# Minibinder substitutions against a LysR substrate-binding domain

The target was a LysR substrate-binding domain-containing protein from Alphaproteobacteria.

Target sequence: MLAAGTAIEGQLSLASFATIAPSFVPPLIKTFTSLHPKVTIRMAEGTQDELFKGLRGGDFDLALLYDVDMPEDFTVTPLTSFAPHVLLPGKHRLTRLKNVPLVALKDEPFVLLDIAPSRTYFTRILETAGIVPKVAFSSPSLEVVRGLVGQGLGYSILVTRPYGDHSYAGEELAVRPIADEVERGVIALAALRQMRKTRLVSAFEAHCVDFFRTVKA

Starting binder sequence: DVIRDKMIDFLSELAIKVLKRIHKLRKEAKENAKGKGKKADPNYDPEKTKKKIKRLMKINTPIVDMIMALL

The predicted pose of the binder on its target:
Amino acid sequence: MLAAGTAIEGQLSLASFATIAPSFVPPLIKTFTSLHPKVTIRMAEGTQDELFKGLRGGDFDLALLYDVDMPEDFTVTPLTSFAPHVLLPGKHRLTRLKNVPLVALKDEPFVLLDIAPSRTYFTRILETAGIVPKVAFSSPSLEVVRGLVGQGLGYSILVTRPYGDHSYAGEELAVRPIADEVERGVIALAALRQMRKTRLVSAFEAHCVDFFRTVKA
Amino acid sequence: DVIRDKMIDFLSELAIKVLKRIHKLRKEAKENAKGKGKKADPNYDPEKTKKKIKRLMKINTPIVDMIMALL
């Protein structure tokens, strides 16, 4: 007697942009594998260029990334968006404001998250406000950027907000909304357009859409 | 201290109003540059809009400078 082949099973290869992964990949894996216990998930993290290369090369079925300058050979399913925010040391004078106008940062040292596409997105936000950012430090690592801000070495502009109000080193951080109207960061799920999607891949895509319907920004 | 905090709140609200007006003008510029979906304003002048945005940014800077002086 053959069991029906309707159960979702197999291995899904999921990649994620490095700043998205810590907040969203673990709960996505948990909730999906709870619904589909015969599924295993192989995961990777990287820059968006590494994600594009891996999708094109068949290393990944899907990628969780920001919808910025997406090549045409990918399908893109928008999932959610977040407003960028100002990251400040916890005792910074600007933490007294409910919303920070970007021009208030014109003379402050900027700690740049230097990873594409984040580098271009955040510098464009400042430039649109008429600010030439005084880049004092840069790092491709979100937590290094947060640590530099926590040591009082400058501010940053970020979209992803890890839980908590401290850096890994224990320095207090403050997150403040930007007073200016700025383009939101759109998190999306990408797949190679020419890929024939399996039932497993399609089920995970639907799961992501449902999951992010409950996420508030 | 109470008066200072109220002045900061007032100036912050004013800065937000100026920034919202800048945003509206930038949105109109983007919509008119596309020329699709919505009827383009035949009286739209992109250079006039750019100048108005620059004036509003010049107005907003001293408002924020006053906030910073009170902080």
């Amino acid at each position: 007697m053959l069991a029906a082949g309707t159960a979702i099973e197999g291995q899904l290869s999921l990649a994620s942009f490095a700043t998205i992964a810590p907040s969203f990949v673990p709960p996505l894996i948990k909730t999906f594998t709870s619904l589909h216990p015969k599924v295993t998930i192989r995961m990777a993290e990287g820059t968006q260029d590494e994600l594009f290369k891996g999708l094109r090369g068949g290393d990944f079925d899907l990628a969780l990334l920001y919808d910025v300058d997406m090549p045409e050979d990918f399908t893109v399913t928008p999932l959610t968006s977040f407003a960028p925010h100002v990251l400040l040391p916890g005792k910074h004078r600007l933490t007294r404001l409910k919303n920070v106008p970007l021009v208030a940062l014109k003379d402050e040292p900027f700690v740049l998250l230097d990873i594409a596409p984040s580098r271009t997105y955040f510098t464009r936000i400042l430039e649109t406000a008429g600010i030439v950012p005084k880049v004092a430090f840069s790092s491709p690592s979100l937590e290094v950027v947060r640590g530099l801000v926590g040591q009082g070495l400058g501010y940053s502009i970020l979209v992803t907000r890890p839980y908590g109000d401290h850096s890994y080193a224990g320095e207090e951080l403050a997150v403040r909304p930007i007073a200016d109207e700025v383009e939101r960061g759109v998190i999306a799920l990408a797949a190679l357009r020419q890929m024939r999607k399996t039932r497993l891949v399609s089920a995970f895509e639907a799961h992501c859409v449902d999951f992010f319907r409950t996420v508030k920004a | 201290d109470v008066i200072r905090d109220k002045m900061i709140d007032f100036l912050s609200e004013l800065a937000i109003k100026v920034l919202k007006r800048i945003h509206k003008l930038r949105k109109e510029a983007k919509e008119n540059a596309k020329g699709k979906g919505k009827k383009a304003d035949p009286n739209y002048d992109p250079e006039k809009t750019k100048k108005k945005i620059k004036r509003l940014m010049k107005i907003n800077t001293p408002i924020v400078d006053m906030i910073m002086a009170l902080l």

Every structure and binding outcome here was computed rather than measured.

## 1. P42K and M66A

Binder Pro42, in a loop, and Met66, in helix 2, had no stable target contacts. Against the starting design, the first reference, the mutant was predicted to bind about equally well. Neither new side chain engaged the target, and neither was kept.

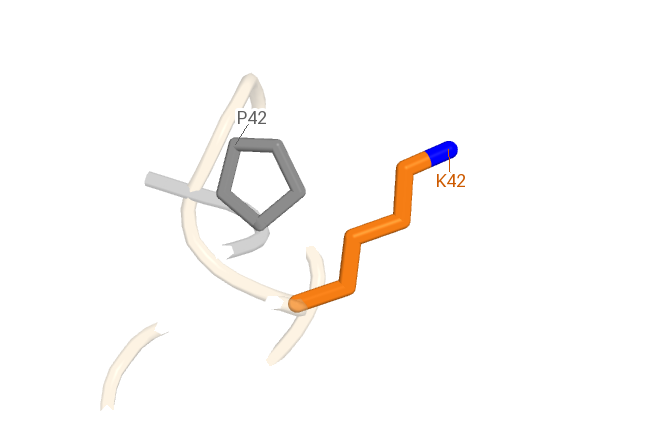
P42K, with no target residue near enough to draw; close-ups show old side chains in gray, new ones in orange and target residues in blue. Here and below, any dashes link polar atoms that lie close in one sampled model; the text goes by what most predictions agree on, which may be fewer bonds.

## 2. D9E and M68L

Binder Asp9, in helix 1, made no lasting contact, while Met68, in helix 2, rested against target Arg93 and Leu94. The substitutions were predicted to leave the binder better able to bind, and the mutant became the reference. Leu68 packed against target Arg93 and Ala104 and formed a backbone hydrogen bond to Arg93, while Glu9 remained unengaged. Compact leucine may have seated the helix better, although its effect was not isolated.

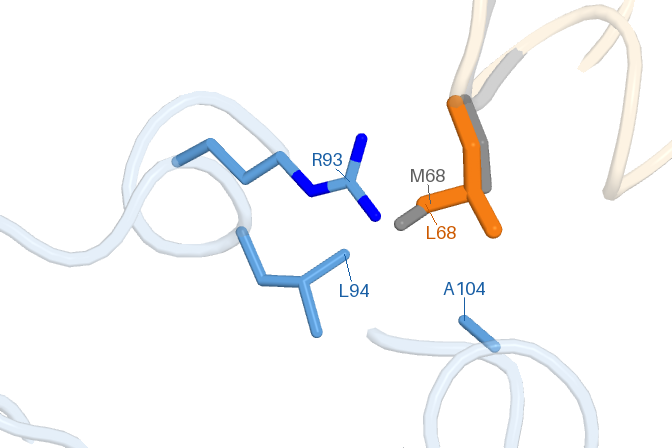
M68L with target Arg93, Leu94 and Ala104.

## 3. L70F and L71F

Binder Leu70, ending helix 2, grazed target Arg96. The terminal Leu71 lay against target Arg93, Leu94, Arg96 and Leu97, with a backbone hydrogen bond to Arg96. With both phenylalanines in place, predicted affinity fell sharply, and the reference stood. No reliable bound structure emerged, so crowding by the rings was only a possible explanation.

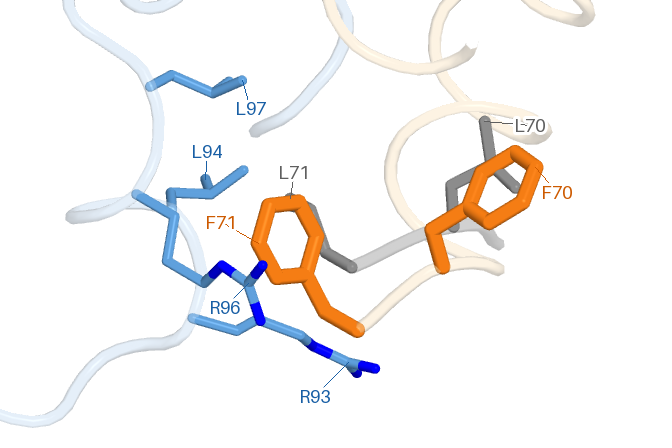
L70F and L71F with target Arg93, Leu94, Arg96 and Leu97.

## 4. A15S

Binder Ala15, in helix 1, had no consistent target contact. For this mutant, predicted affinity improved, making it the new reference. Ser15 just reached target Pro101. A small polar group may suit this edge of the interface, but so light a contact did not fully explain the gain.

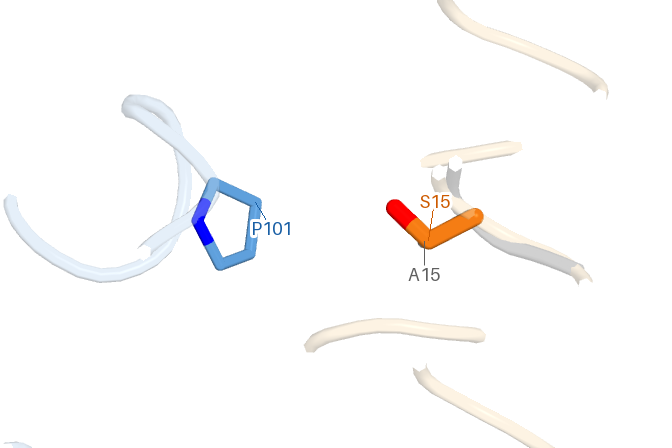
A15S with target Pro101.

## 5. L19Y

Binder Leu19, in helix 1, packed against target loop residues Ala179 and Asp180. Compared with the reference, the mutant was predicted to bind more weakly and was dropped. Tyr19 kept both contacts and added target Pro101, and binder Ile16 reached target Asn99. However, binder Asp65 lost its salt bridge to target Lys106, suggesting that the ring shifted the binder.

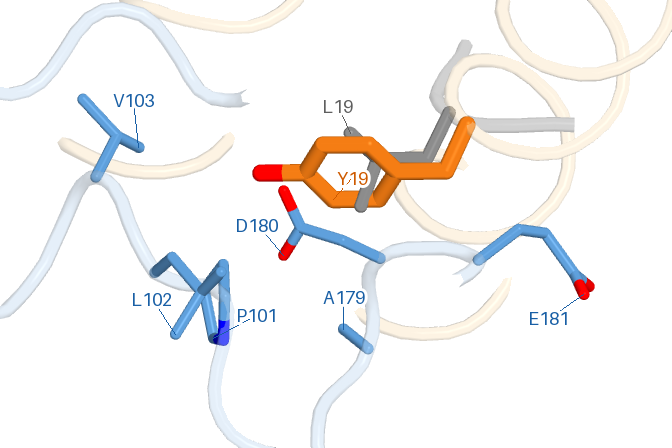
L19Y with target residues including Pro101, Ala179 and Asp180.

## 6. I8M and L19V

In helix 1, binder Ile8 brushed target Arg96 and Leu97, and Leu19 met target Ala179 and Asp180. The substitutions were expected to leave the binder far less able to bind, so neither was kept. The modelled complex was too uncertain to interpret. Valine may have been too short, but methionine could equally have been responsible.

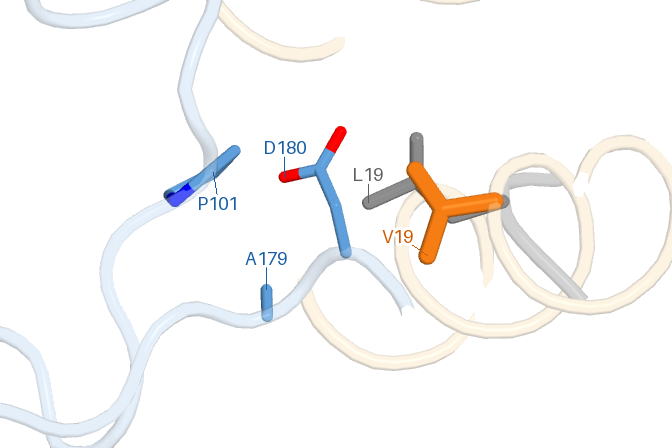
L19V with target Pro101, Ala179 and Asp180.

## 7. S15T

Binder Ser15 lightly touched target Pro101. With threonine in its place, predicted affinity held, and the reference kept serine. Thr15 made the same faint contact, suggesting room for an extra methyl group beside the hydroxyl.

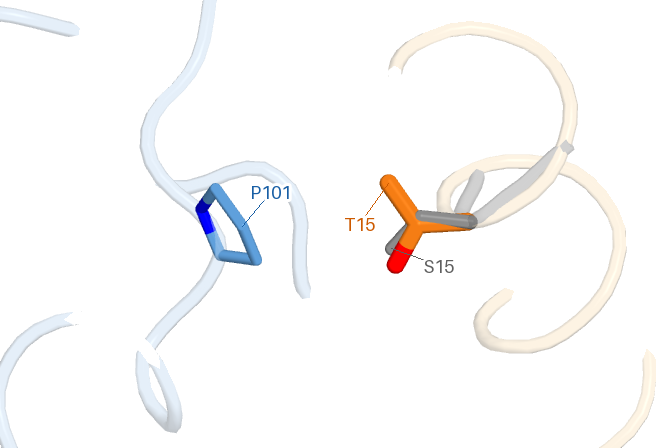
S15T with target Pro101.

## 8. V64W and L68E

In helix 2, binder Val64 sat against target Pro101, Val103 and Ala104, while Leu68 engaged target Arg93 and Ala104. For this mutant, computed affinity declined steeply, and it was discarded.

Trp64 additionally reached target Leu94 and Leu97, and Glu68 formed a salt bridge with target Arg93. Binder Glu9 and Ile16 also gained partners, target Lys98 and Asn99. However, binder Met57, Asp65 and Ile67 lost target Ala129, Lys106 and Leu97, respectively, and binder Arg4 approached the similarly charged target Arg96. Added bulk, a charge replacing nonpolar packing, or both probably displaced helix 2.

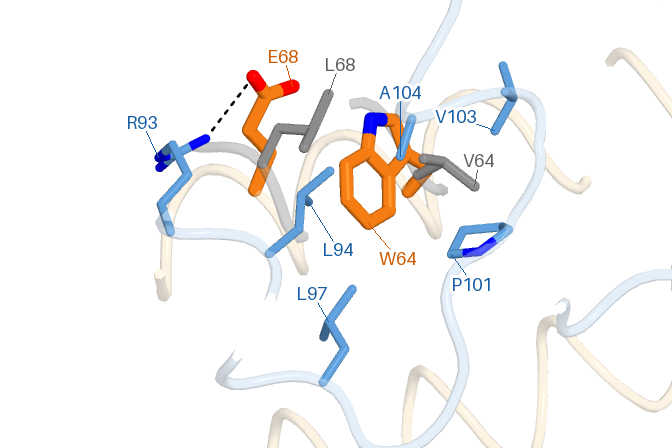
V64W and L68E with target Arg93, Leu94, Leu97, Pro101, Val103 and Ala104.

## 9. D5Y and T61M

Binder Asp5, in helix 1, formed a salt bridge with target Arg96, and Thr61, in helix 2, skimmed target Val103 and Lys106. The mutant and the reference were predicted to bind similarly, so the reference remained. Tyr5 lost the bridge and binder Arg4 neared target Arg96, while Met61 packed more fully against target Val103 and Lys106. Better packing may have offset poorer electrostatics, or neither mattered much.

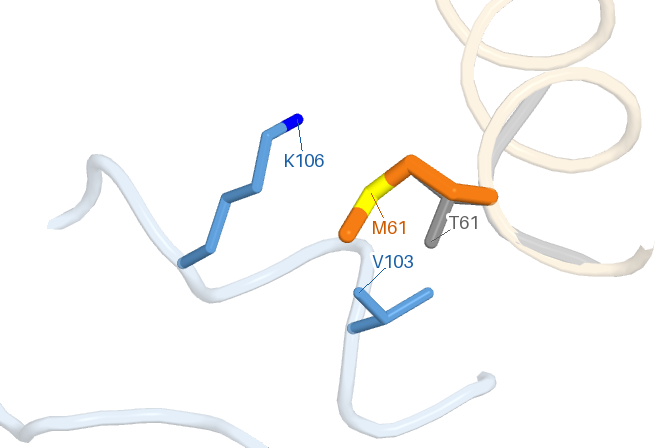
T61M with target Val103 and Lys106.

## 10. H23F and P62A

Binder His23, in helix 1, leaned on target Glu181, while Pro62, in helix 2, had no regular partner. The substitutions were predicted to leave the binder better able to bind, and both entered the reference. Phe23 retained the Glu181 contact, Ala62 made none, and binder Leu71 lost target Leu97. These contacts did not explain the gain. Removing a proline may have steadied helix 2, but that substitution was not tested alone.

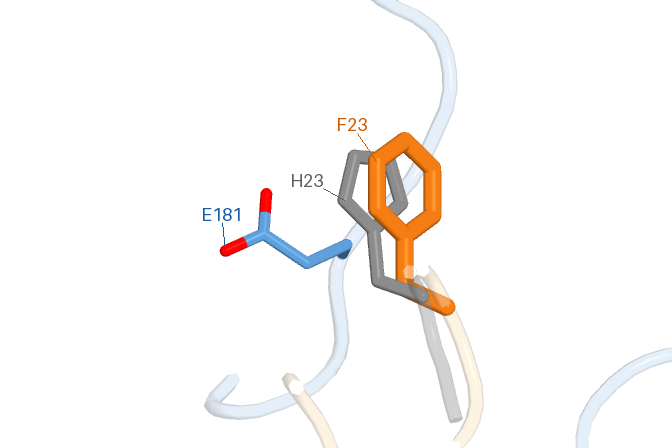
H23F with target Glu181.

## 11. P46A and K48A

Binder Pro46 and Lys48, in helix 2, made no sustained target contacts. With alanine at both, predicted affinity held, and the reference was unchanged. The alanines also stayed clear of the target, which probably explained their indifference.

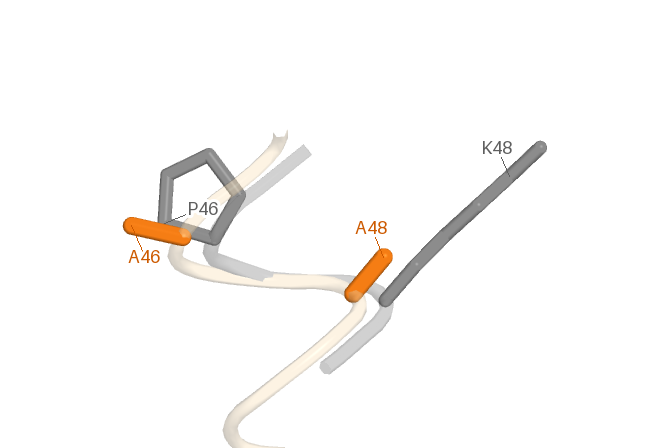
P46A and K48A, with no target residue near enough to draw.

## 12. L68F

Binder Leu68 packed against target Arg93 and Ala104, with a backbone hydrogen bond to Arg93. For this mutant, predicted affinity declined, so leucine stayed. Phe68 added target Leu94, but the hydrogen bond disappeared, as did the bridge from binder Asp65 to target Lys106. The ring probably kept helix 2 from settling as it had with leucine.

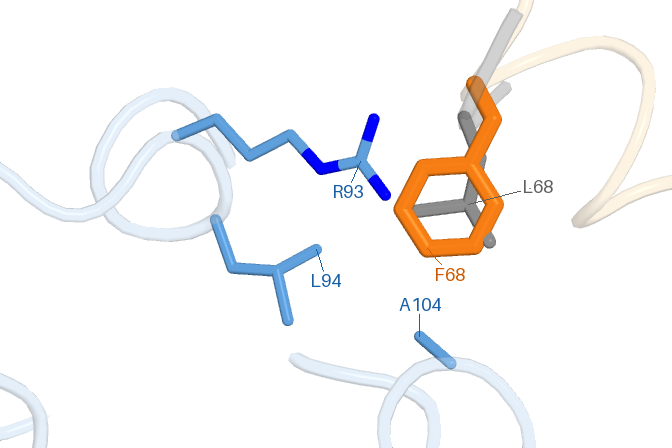
L68F with target Arg93, Leu94 and Ala104.

## 13. L19I and L71P

Binder Leu19 contacted target Ala179 and Asp180, while Leu71 lay against target Arg93 and Arg96. Relative to the reference, the mutant was predicted to bind much more weakly and was set aside.

Ile19 added target Pro101, whereas Pro71 kept only the backbone hydrogen bond to target Arg96. Binder Asp5 lost its salt bridge, Arg26 moved its packing from target Thr128 to Ala129, and Asn60 replaced Thr61 against target Val103. Lost terminal packing or isoleucine's different branching could have driven this rearrangement.

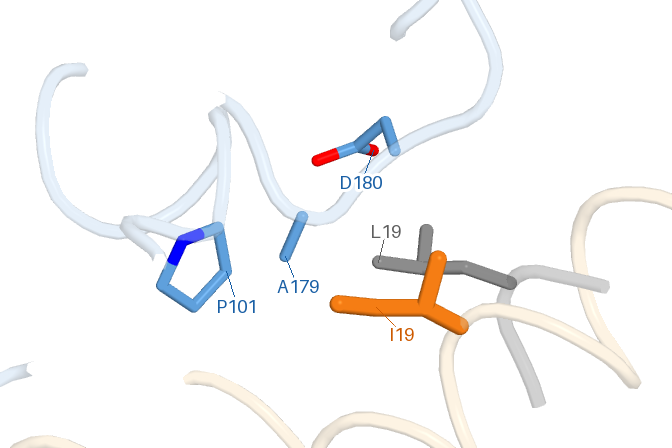
L19I with target Pro101, Ala179 and Asp180.

## 14. E13G and E28A

Binder Glu13 and Glu28, in helix 1, had no persistent target partners. The substitutions were expected to leave the binder about as able to bind, and were not adopted. Neither new residue engaged the target, and the two charges appeared dispensable.

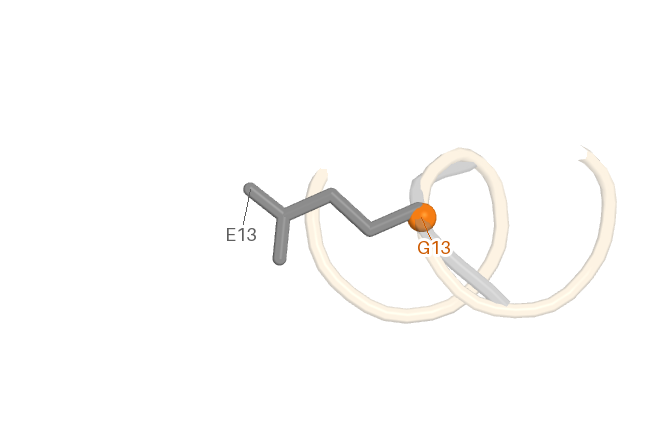
E13G, with no target residue near enough to draw.

## 15. S15F

Binder Ser15 made only glancing contact with target Pro101. With phenylalanine there, predicted affinity fell markedly, so serine remained. Phe15 packed against target Pro101 and Ala179, while binder Leu19 lost target Ala179 and binder Arg26 lost its packing on target Thr128. The ring seemed to wedge helix 1 out of position where serine and threonine had fitted.

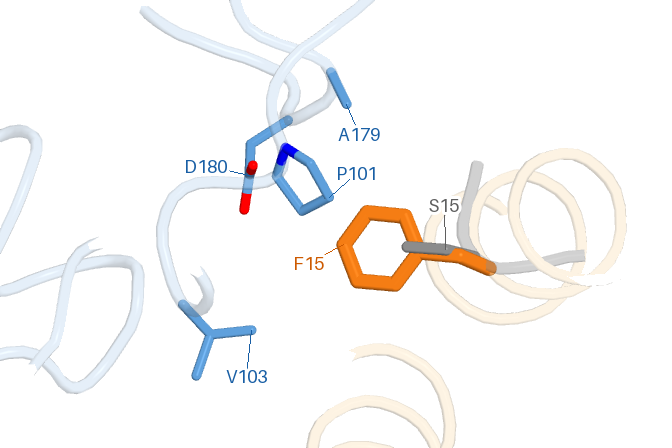
S15F with target Pro101, Val103, Ala179 and Asp180.

## 16. I8F and V64L

Binder Ile8 grazed target Arg96 and Leu97, and Val64 nestled against target Pro101, Val103 and Ala104. For this mutant, computed affinity declined severely, and the reference stood. No dependable binding arrangement was found. Either larger side chain might have overfilled the interface.

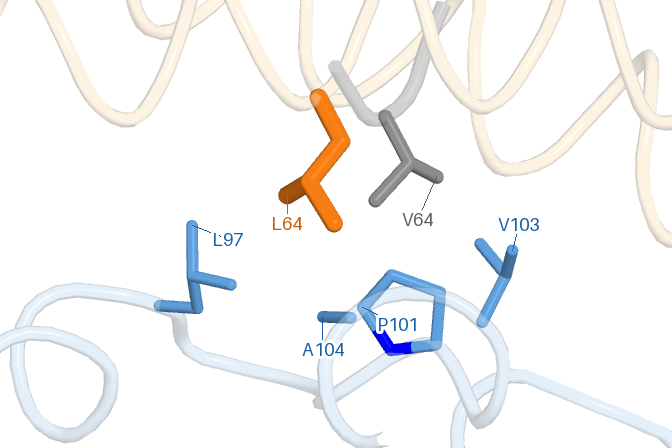
V64L with target Leu97, Pro101, Val103 and Ala104.

## 17. F23H and K50A

Binder Phe23 rested on target Glu181, while Lys50, in helix 2, had no stable contact. The mutant was predicted to bind about as well as the reference, which was retained. His23 kept the Glu181 contact, and Ala50 made none. Either ring seemed adequate, pointing tentatively to P62A as the source of the gain in trial 10.

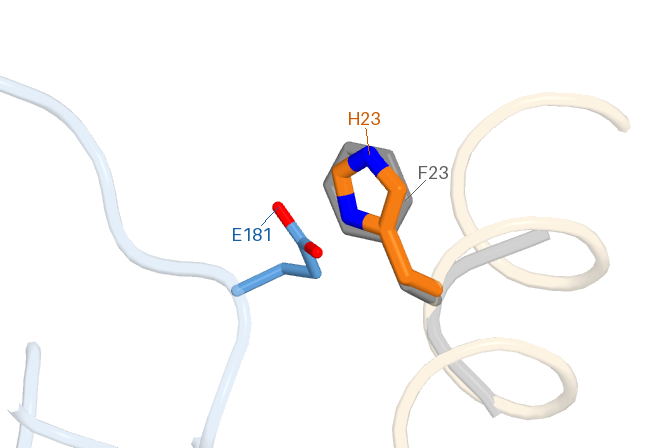
F23H with target Glu181.

## 18. T61I and L71E

Binder Thr61 packed against target Val103, and Leu71 lay against target Arg93 and Arg96, with a backbone hydrogen bond to the latter. The substitutions were predicted to leave the binder far less able to bind, and were discarded.

Ile61 kept the Val103 contact, but Glu71 touched only target Arg93 and formed no salt bridge. Binder Leu68 lost its hold on Arg93, and binder Arg4 approached target Arg96. Although Glu71 was not isolated, these arginines seemed to favor nonpolar packing here over an opposite charge.

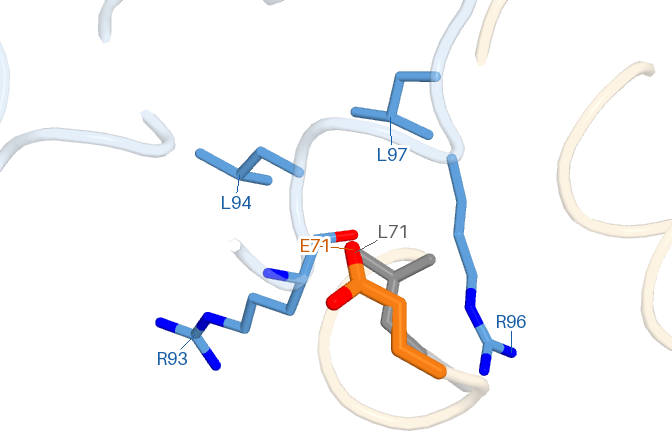
L71E with target Arg93, Leu94, Arg96 and Leu97.

## The best design

The mutant from trial 10, carrying D9E, A15S, H23F, P62A and M68L, was the best overall. It had a confidently modelled interface and was predicted to bind far better than the starting design.

Final binder sequence: DVIRDKMIEFLSELSIKVLKRIFKLRKEAKENAKGKGKKADPNYDPEKTKKKIKRLMKINTAIVDMILALL

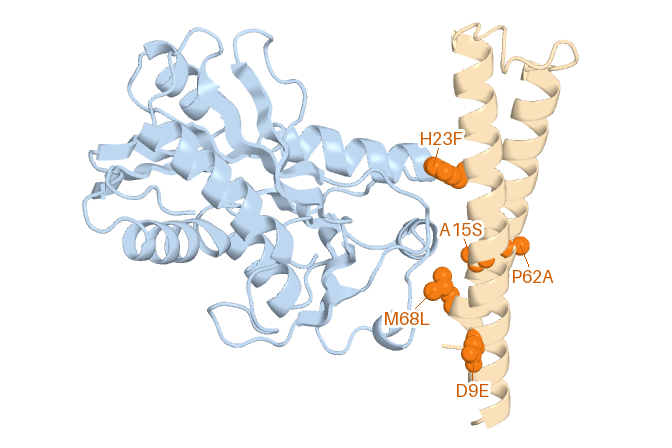
The final complex, with the target in pale blue, the binder in pale orange and side chains differing from the start as orange spheres.

## What the predictions favored

The predictions favored aliphatic side chains of modest size toward the binder's C-terminus: Val64 against target Pro101, Val103 and Ala104, Ile67 against Leu97, Leu68 against Arg93 and Ala104, and Leu71 against Arg93 and Arg96. Both leucines also made backbone hydrogen bonds. Binder Thr61 covered target Val103, and helix-friendly alanine at binder position 62 may have helped.

In helix 1, they favored serine or threonine at position 15, leucine at 19 against target Ala179 and Asp180, and phenylalanine or histidine at 23 against target Glu181. Binder Arg26, never varied, hydrogen-bonded to the backbone of target Thr128. Salt bridges joined binder Asp65 to target Lys106 and binder Asp5 to target Arg96, though the latter was replaceable alongside T61M.

The clearest things to avoid were aromatic rings at binder positions 15, 19 and 68, each of which added contacts yet lowered predicted affinity. Larger residues at 64, glutamate at 68 and every replacement of Ile8 or Leu71 also fared badly, though only in paired substitutions. Overall, the predictions rewarded side chains that preserved the seating of both helices over those that simply touched more of the target.